Client: The target is a response regulatory domain-containing protein from Pseudomonadota.

Target sequence: MRVLIVEDEFLIAKLLEDVVENGGHEAIGPVSTVEQALAYAPRTDIALVDLNLSDGNSGQLLARRLIDRFGIDVIFVTGDPTSVQQGFDGALAVVNKPFRDEEITGALTLALDKRSRSVARRVAP

Starting nanobody, numbered sequentially along the chain: QLQLVESGGGLVQAGGSMRLSCAASRNIEDALLGWHRQAPGKQRELVAKILLDLTYYADSVKGRFTISRDNTKNTVYLQMNSLKVEDTAVYYCAALLSGEEPEYWGQGTQVTVSS

Modelled complex:
């Protein structure tokens, strides 16, 4: 899968990139702003989105647009999940910082399984 | 500039253990630190990374290798247990401190696992 990383902390973004690529996916970005993320949206299957970007809490707004306009699955990776802890319609998961790599790869596996079920529904064995 | 010097490599029998050390010339507490390896004729591959308390391991070493660090000594470690012949490689320490500096690499240390 093509996995967009939206994270403004450079070293965390680099670690996420390594986790995604070693998991057999293609990392896109990393990017740190809503505008940069939307520019990549046409080439994105799944997005890892931090709720707290450098210019405020724009991660919710970004996720809403990615889900609604582009049909992109969103996984939140954040140290402050407060604004989404009761749910965010259309998001796949919330991963809290600090995270273990298994939490990221596990969430990506859920996203991959979801996409496989959609394709399998069209072509049931 | 950052200098990284690996040590602790050598010859070990399969099933054995070895600890690699990588001494840094500057504080590395907030750095993204890693171990990579390159077997003869193969591409360099990521083995493990650490950033603060966050760790990552390649699937081939999970449960056998442990990355750690001692910030008071500016040193990162790789504890390698249950060694296999396929772990034979040159092991490199790497550090990334910021987006404004290049990734720094050590000279490598040879690990040879004999059957």
């Amino acid at each position: 899968m093509r996995v967009l990383i939206v994270e403004d902390e450079f070293l965390i973004a680099k670690l996420l990139e390594d986790v995604v690529e070693n998991g057999g996916h293609e990392a896109i970005g990393p990017v740190s702003t809503v505008e940069q993320a939307l520019a990549y949206a046409p080439r994105t299957d799944i997005a890892l989105v931090d709720l707290n970007l450098s210019d405020g809490n724009s991660g919710q707004l970004l996720a809403r647009r990615l889900i609604d306009r582009f049909g992109i699955d969103v996984i939140f990776v954040t140290g402050d999940p407060t604004s989404v802890q009761q749910g965010f319609d259309g998001a796949l998961a919330v991963v809290n910082k600090p995270f273990r790599d298994e939490e990221i790869t596990g969430a990506l596996t859920l996203a991959l399984d979801k996409r496989s079920r959609s394709v399998a529904r069209r072509v049931a064995p | 500039q950052l200098q990284l010097v690996e040590s602790g490599g050598g010859l070990v029998q399969a099933g054995g253990s070895m600890r690699l050390s990588c001494a840094a010339s500057r504080n590395i507490e907030d750095a993204l630190l890693g171990w990579h390896r390159q077997a003869p004729g193969k591409q360099r591959e990521l083995v493990a990374k650490i950033l603060l308390d966050l760790t990552y391991y390649a699937d081939s070493v999970k449960g056998r290798f442990t990355i750690s660090r001692d910030n008071t000594k500016n040193t990162v470690y790789l504890q390698m247990n249950s060694l296999k012949v396929e772990d034979t490689a040159v092991y490199y320490c790497a550090a990334l401190l910021s987006g404004e500096e290049p990734e720094y690499w050590g000279q490598g240390t040879q690990v040879t696992v004999s059957s």

Consultant: Every structure and effect here is a computed prediction, unconfirmed by experiment.

Client: What do the binder swaps Leu54Ile, Tyr56Arg and Ser98Ala do?

Consultant: In CDR2, Leu54 touches target Leu15, Pro98 and Phe99, and Tyr56 meets target Val19, Asn22 and Asp101. In CDR3, Ser98 grazes target Phe10 and Leu11. The swaps are expected to hurt badly. No reliable binding arrangement emerges, so contacts cannot show which is responsible.

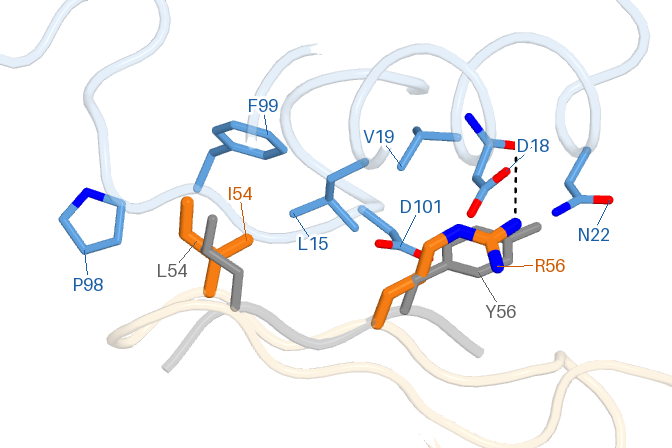
Tyr56Arg and Leu54Ile near target Leu15, Val19 and Phe99, with old side chains gray, new ones orange and target residues blue. The close-ups each come from a single predicted structure, whose polar contacts are dashed; the description keeps to bonds found in a majority of the models.

Client: What about Ala31Ile, Tyr56Thr and Leu96Met, again from the start?

Consultant: Besides Tyr56, this changes CDR1's Ala31, which skims target Leu11, and CDR3's Leu96, which rests against target Phe10, Leu11 and Lys14. The predicted effect is strongly negative. The binder's placement becomes uncertain, and with all three loops altered, the cause is unclear.

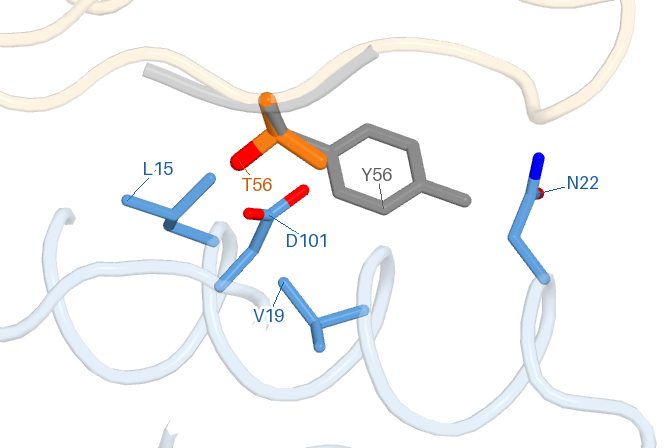
Tyr56Thr, overlaid on the parent's pose, near target Val19, Asn22 and Asp101.

Client: And Leu32Lys with Leu51Val?

Consultant: Leu32 in CDR1 contacts target Lys14 and Leu15, while Leu51 in CDR2 covers target Leu11 and Ile12. The pair is predicted to destabilize the complex greatly, leaving no dependable pose. A positive charge beside target Lys14 may be repelled, and valine may cover the hydrophobic helix face less well.

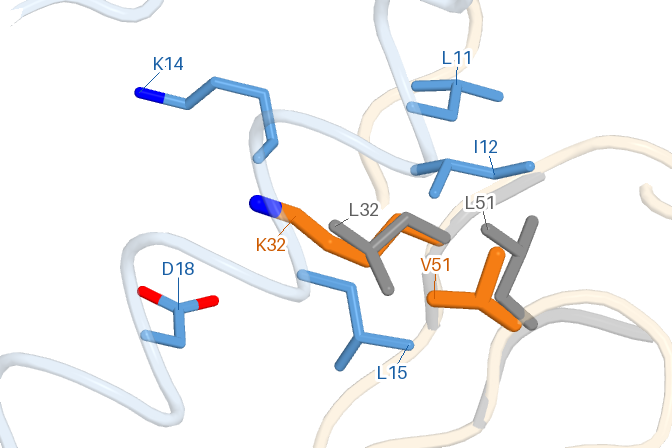
Leu51Val and Leu32Lys, overlaid on the parent's pose, near target Leu11, Ile12, Lys14 and Leu15.

Client: What does Tyr56Leu do alone?

Consultant: It removes the ring lying against target Val19, Asn22 and Asp101. The modelled interaction gets stronger, and this becomes the parent for further swaps. Leucine keeps those partners and adds target Leu15 and Asp18, while binder Tyr57 gains a backbone hydrogen bond to target Asn22. A compact hydrophobic side chain probably settles closer to the helix.

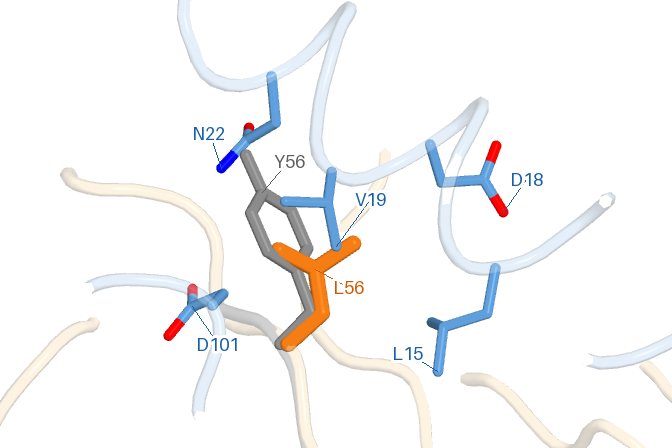
Tyr56Leu among target Leu15, Asp18, Val19, Asn22 and Asp101.

Client: How do Ser98Asp and Pro102Tyr fare on that parent?

Consultant: Ser98 only brushes target Phe10 and Leu11, and Pro102, also in CDR3, has no lasting contact. The predicted effect is neutral, so the parent stays. Asp98 leans on target Leu11 and binder framework residue Leu46 reaches target Asn22, with no evident benefit. Tyr102 finds no steady partner.

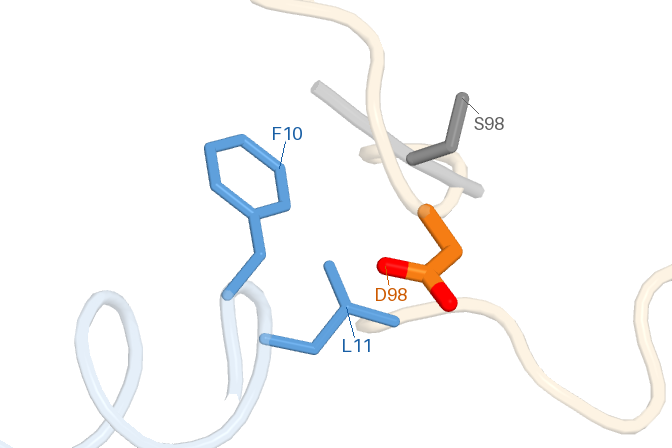
Ser98Asp beside target Phe10 and Leu11.

Client: What about a round of Lys49His, Leu96Ile and Leu97Trp?

Consultant: Lys49 in CDR2 forms a salt bridge with target Asp18. Leu96 meets target Phe10, Leu11 and Lys14, and Leu97 grazes that same Leu11. The set is expected to reduce affinity sharply, and the binder cannot be placed reliably. Mostly neutral histidine would probably forfeit the bridge, though reshaping CDR3 could matter too.

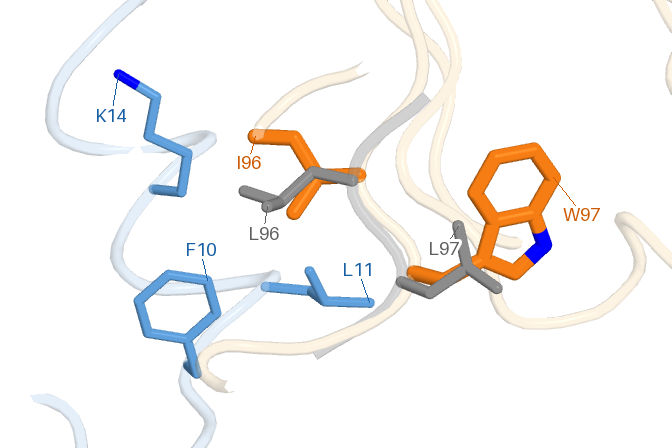
Leu96Ile and Leu97Trp near target Phe10, Leu11 and Lys14.

Client: And Leu32Phe with Leu51Phe?

Consultant: Between them, these leucines cover target Leu11, Ile12, Lys14 and Leu15. The modelled interaction gets much weaker. No trustworthy pose remains, perhaps because the rings are too bulky to lie against this helix.

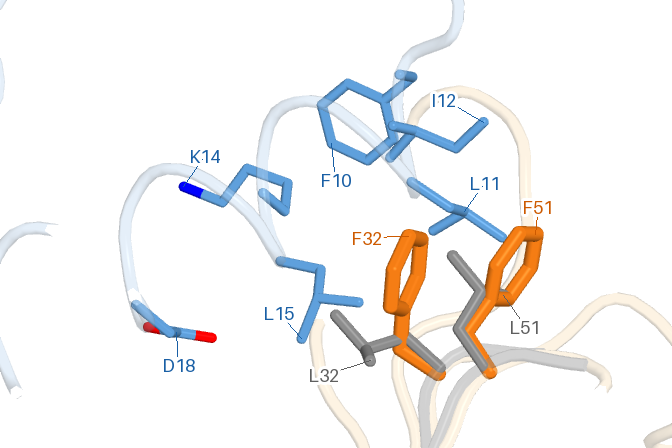
Leu51Phe and Leu32Phe, overlaid on the parent's pose, near target Leu11, Ile12, Lys14 and Leu15.

Client: What if Leu51Phe comes with Leu54Pro?

Consultant: Leu51 touches target Leu11, Ile12 and Leu15, and Leu54 spans target Leu15, Pro98 and Phe99. This is expected to hurt. Phe51 picks up target Glu9, and contacts appear elsewhere, but both swapped positions lose target Leu15, a plausible cause. The milder setback hints that Leu32Phe contributed in the previous round.

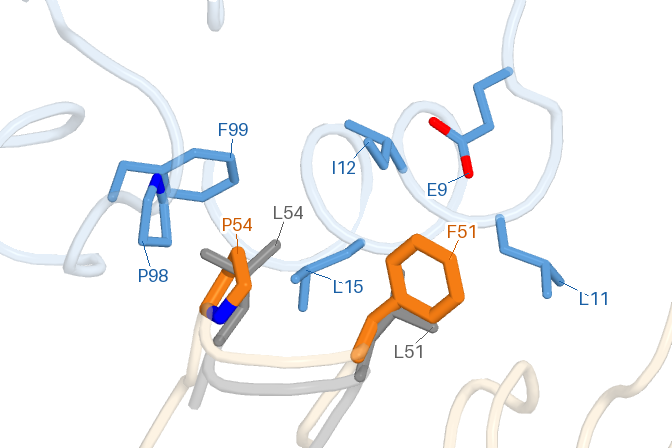
Leu51Phe and Leu54Pro near target Glu9, Leu15, Pro98 and Phe99.

Client: How about Lys49Asn, Ser98Tyr and Gly99Val?

Consultant: Lys49 pairs with target Asp18, while Ser98 and Gly99 skirt target Phe10. The predicted effect is heavily negative, with no convincing arrangement. Asparagine cannot make a salt bridge. Both rounds that replace Lys49 suggest its charge matters, although neither isolates it.

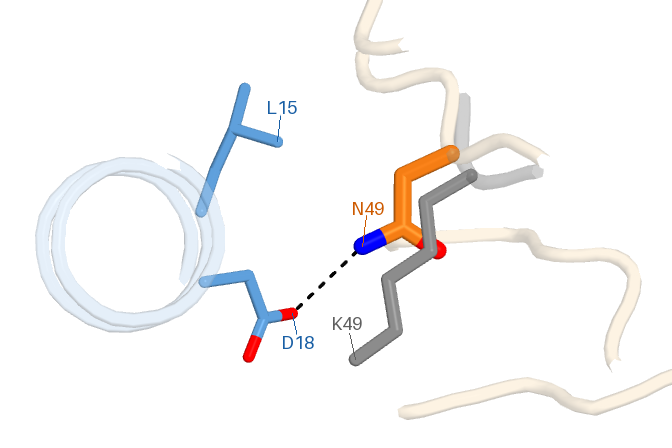
Lys49Asn near target Leu15 and Asp18.

Client: What happens with Leu51Val, Leu54Ile and Leu56Tyr?

Consultant: All three leucines share target Leu15 among their partners. The combination is predicted to destabilize the complex. Val51 loses target Leu11, while Ile54 adds target Ile12 and Lys97. Tyr56 loses target Asp18 but hydrogen bonds to target Asn22, and binder Tyr57's backbone bond shifts from there to target Asp101. The new contacts apparently fail to offset a poorer fit along the helix.

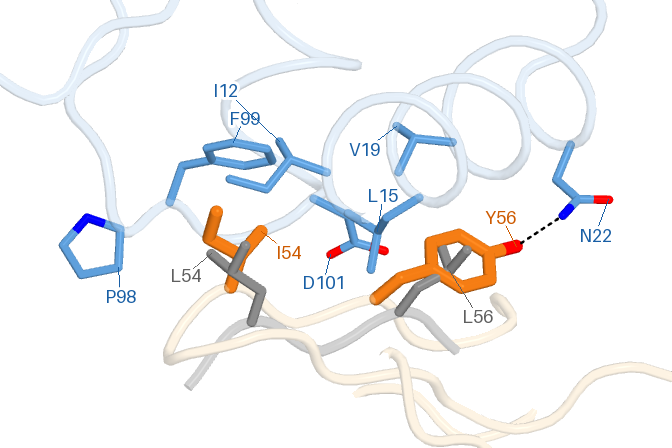
Leu56Tyr and Leu54Ile near target Ile12, Leu15, Asn22 and Asp101.

Client: And Leu54Met with Ser98Asp?

Consultant: Leu54 sits against target Leu15, Pro98 and Phe99, with Ser98 at the edge of target Phe10 and Leu11. The pair is expected to enhance affinity, and both join Tyr56Leu in the parent. Met54 adds target Ile12, Asp98 meets target Leu11, and binder Asp53 reaches target Pro98. Binder Thr55 and Tyr57 gain backbone hydrogen bonds to target Asp101. Flexible methionine may let CDR2 nestle between helix and loop, though this round does not separate the swaps.

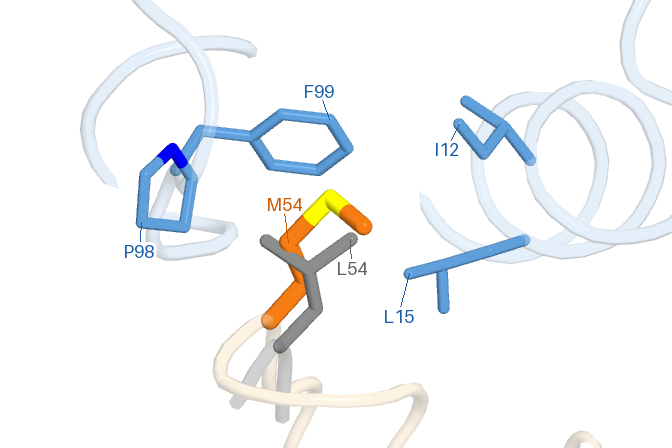
Leu54Met among target Ile12, Leu15, Pro98 and Phe99.

Client: What do Leu56Tyr and Asp98Ser do from there?

Consultant: Leu56 contacts target Leu15, Asp18, Val19, Asn22 and Asp101, and Asp98 contacts target Leu11. The modelled interaction gets weaker. Tyrosine gives up target Leu15 and Asp18, and serine makes only glancing contact. Binder Tyr57 loses its bond to target Asn22, and binder Glu101 its salt bridge to target Lys14. That fits the earlier preference for leucine at 56, although serine may contribute.

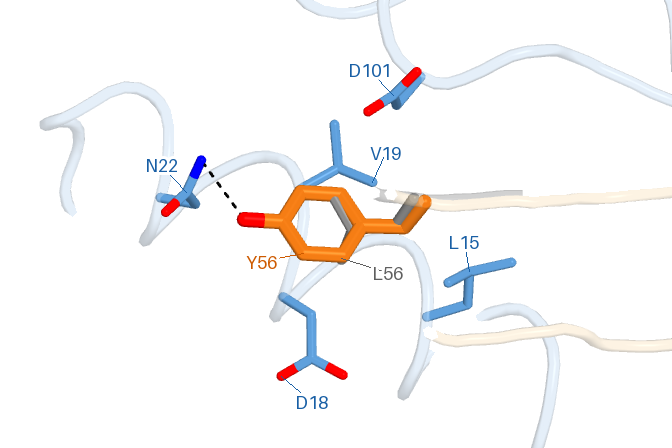
Leu56Tyr near target Leu15, Asp18, Val19 and Asn22.

Client: How about Leu52Glu, Gly99Met and Glu103Asp?

Consultant: Leu52 in CDR2 and Glu103 in CDR3 have no persistent partners, and Gly99 hardly reaches target Phe10. This round is expected to help, and all three swaps enter the parent. Met99 now lies against target Phe10, while the other two still lack steady contacts. Covering that ring may outweigh losing binder Asp98's packing with target Leu11 and binder Glu101's bridge to target Lys14, but no swap is isolated.

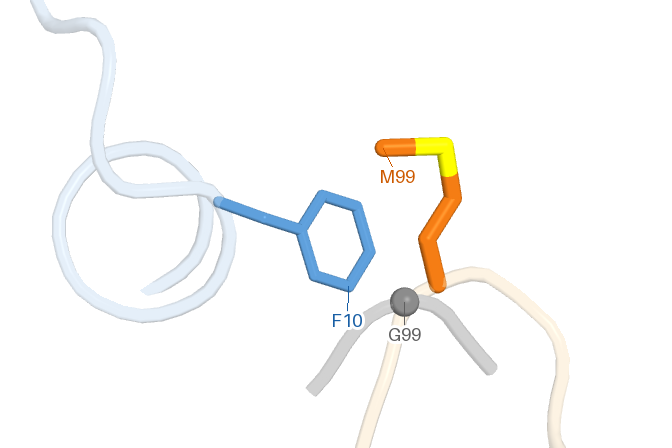
Gly99Met beside target Phe10.

Client: What does Met54Ile do by itself?

Consultant: In this parent, Met54 touches target Ile12, Pro98 and Phe99. The swap is predicted to destabilize the complex severely. Isoleucine trades target Ile12 for Leu15, and binder Thr55 loses its backbone hydrogen bond with target Phe99. Both side chains are hydrophobic, so shape is the likely reason: a shorter chain branching near the backbone may disturb the pairing next door.

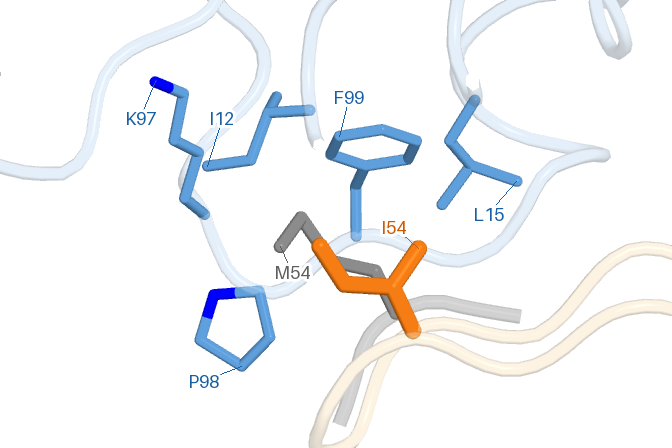
Met54Ile near target Ile12, Leu15, Pro98 and Phe99.

Client: And Thr55His with Asp98Leu?

Consultant: Thr55 pairs backbone to backbone with target Phe99 and Asp101, while Asp98 skims target Phe10 and Leu11. The predicted effect is negative. His55 rests on target Arg100 without those hydrogen bonds, and Leu98 meets target Phe10. The added packing probably cannot replace the backbone pairing.

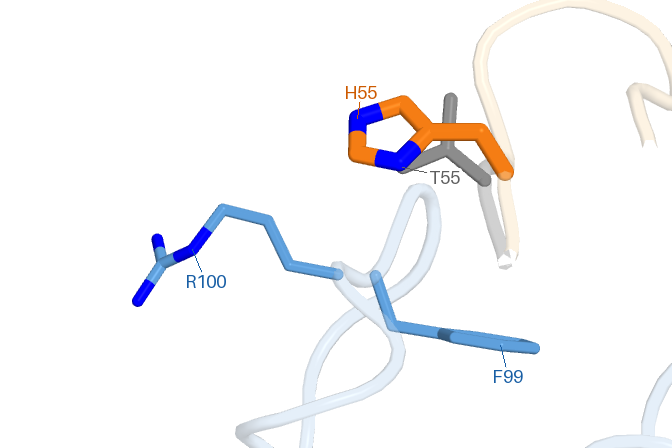
Thr55His near target Phe99 and Arg100.

Client: What about Leu32Trp?

Consultant: Leu32 now lies against target Leu15. The swap is expected to reduce affinity drastically, leaving the binder's position unresolved. Tryptophan is probably too large here. Together with the lysine and phenylalanine rounds, this suggests a site suited to a medium-sized nonpolar side chain.

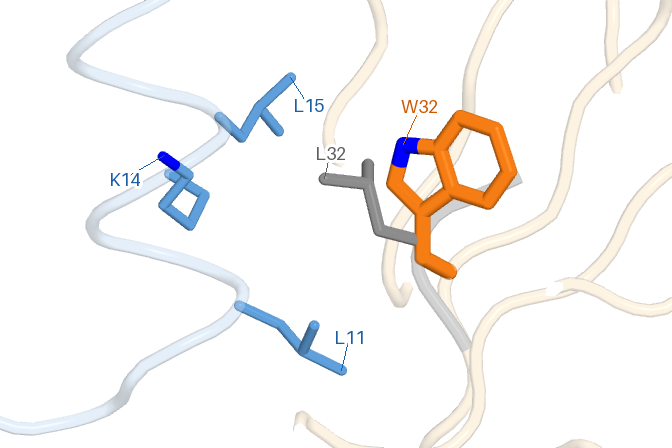
Leu32Trp near target Leu11, Lys14 and Leu15.

Client: And Leu51Lys with Thr55Tyr?

Consultant: Leu51 covers target Leu11 and Ile12, and Thr55 bonds to target Phe99 and Asp101. The pair is expected to hurt. Lys51 keeps the same neighbours, but Tyr55 retains only the bond to target Asp101. Charge on a hydrophobic patch and the missing bond could each be costly.

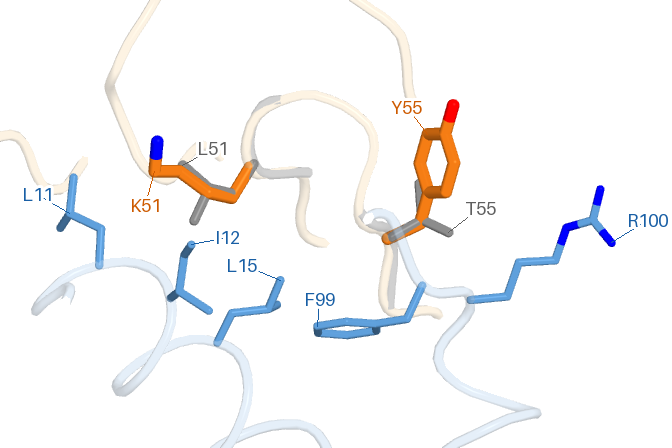
Leu51Lys and Thr55Tyr near target Leu11, Ile12, Phe99 and Arg100.

Client: Which design comes out best overall?

Consultant: The one carrying Leu52Glu, Leu54Met, Tyr56Leu, Ser98Asp, Gly99Met and Glu103Asp. Its modelled interaction is far stronger than the starting design's, and its interface is predicted with confidence.

Its sequence: QLQLVESGGGLVQAGGSMRLSCAASRNIEDALLGWHRQAPGKQRELVAKILEDMTLYADSVKGRFTISRDNTKNTVYLQMNSLKVEDTAVYYCAALLDMEEPDYWGQGTQVTVSS

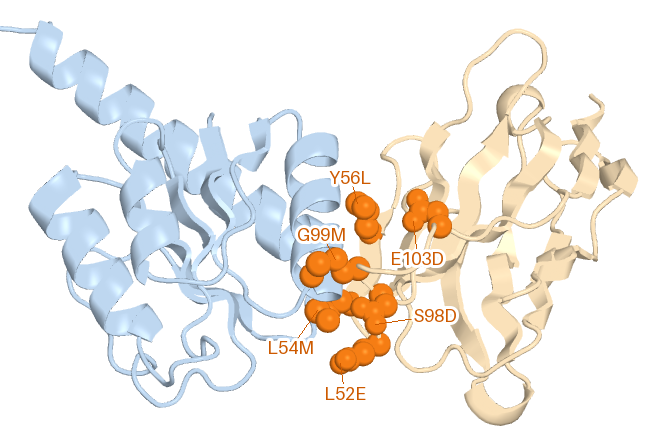
The whole final complex, with the target pale blue, the binder pale orange and side chains that differ from the start as orange spheres.

Client: So what does this target want from a binder?

Consultant: The predictions favor moderately sized hydrophobic side chains along its helix, with CDR2 supplying most of the interface. That means binder leucines at 32 on target Leu15, at 51 on target Leu11 and Ile12, at 56 around target Leu15, Asp18 and Val19, and at 96 on target Phe10, Leu11 and Lys14. Methionine suits binder position 54, between target Ile12, Pro98 and Phe99, and possibly 99, over target Phe10. The evidence is clearest at 32, 54 and 56, each changed alone.

They also favor keeping the polar anchors: salt bridges from binder Lys49 to target Asp18 and from the binder's untested framework Lys62 to target Asp101, plus backbone hydrogen bonds from binder Thr55 to target Phe99 and Asp101 and from binder Tyr57 to target Asn22.

In the binder, they argue against tryptophan at 32, isoleucine at 54 and tyrosine at 56. More tentatively, they disfavor lysine or phenylalanine at 32 or 51, valine at 51, rings at 55 and losing the charge at 49.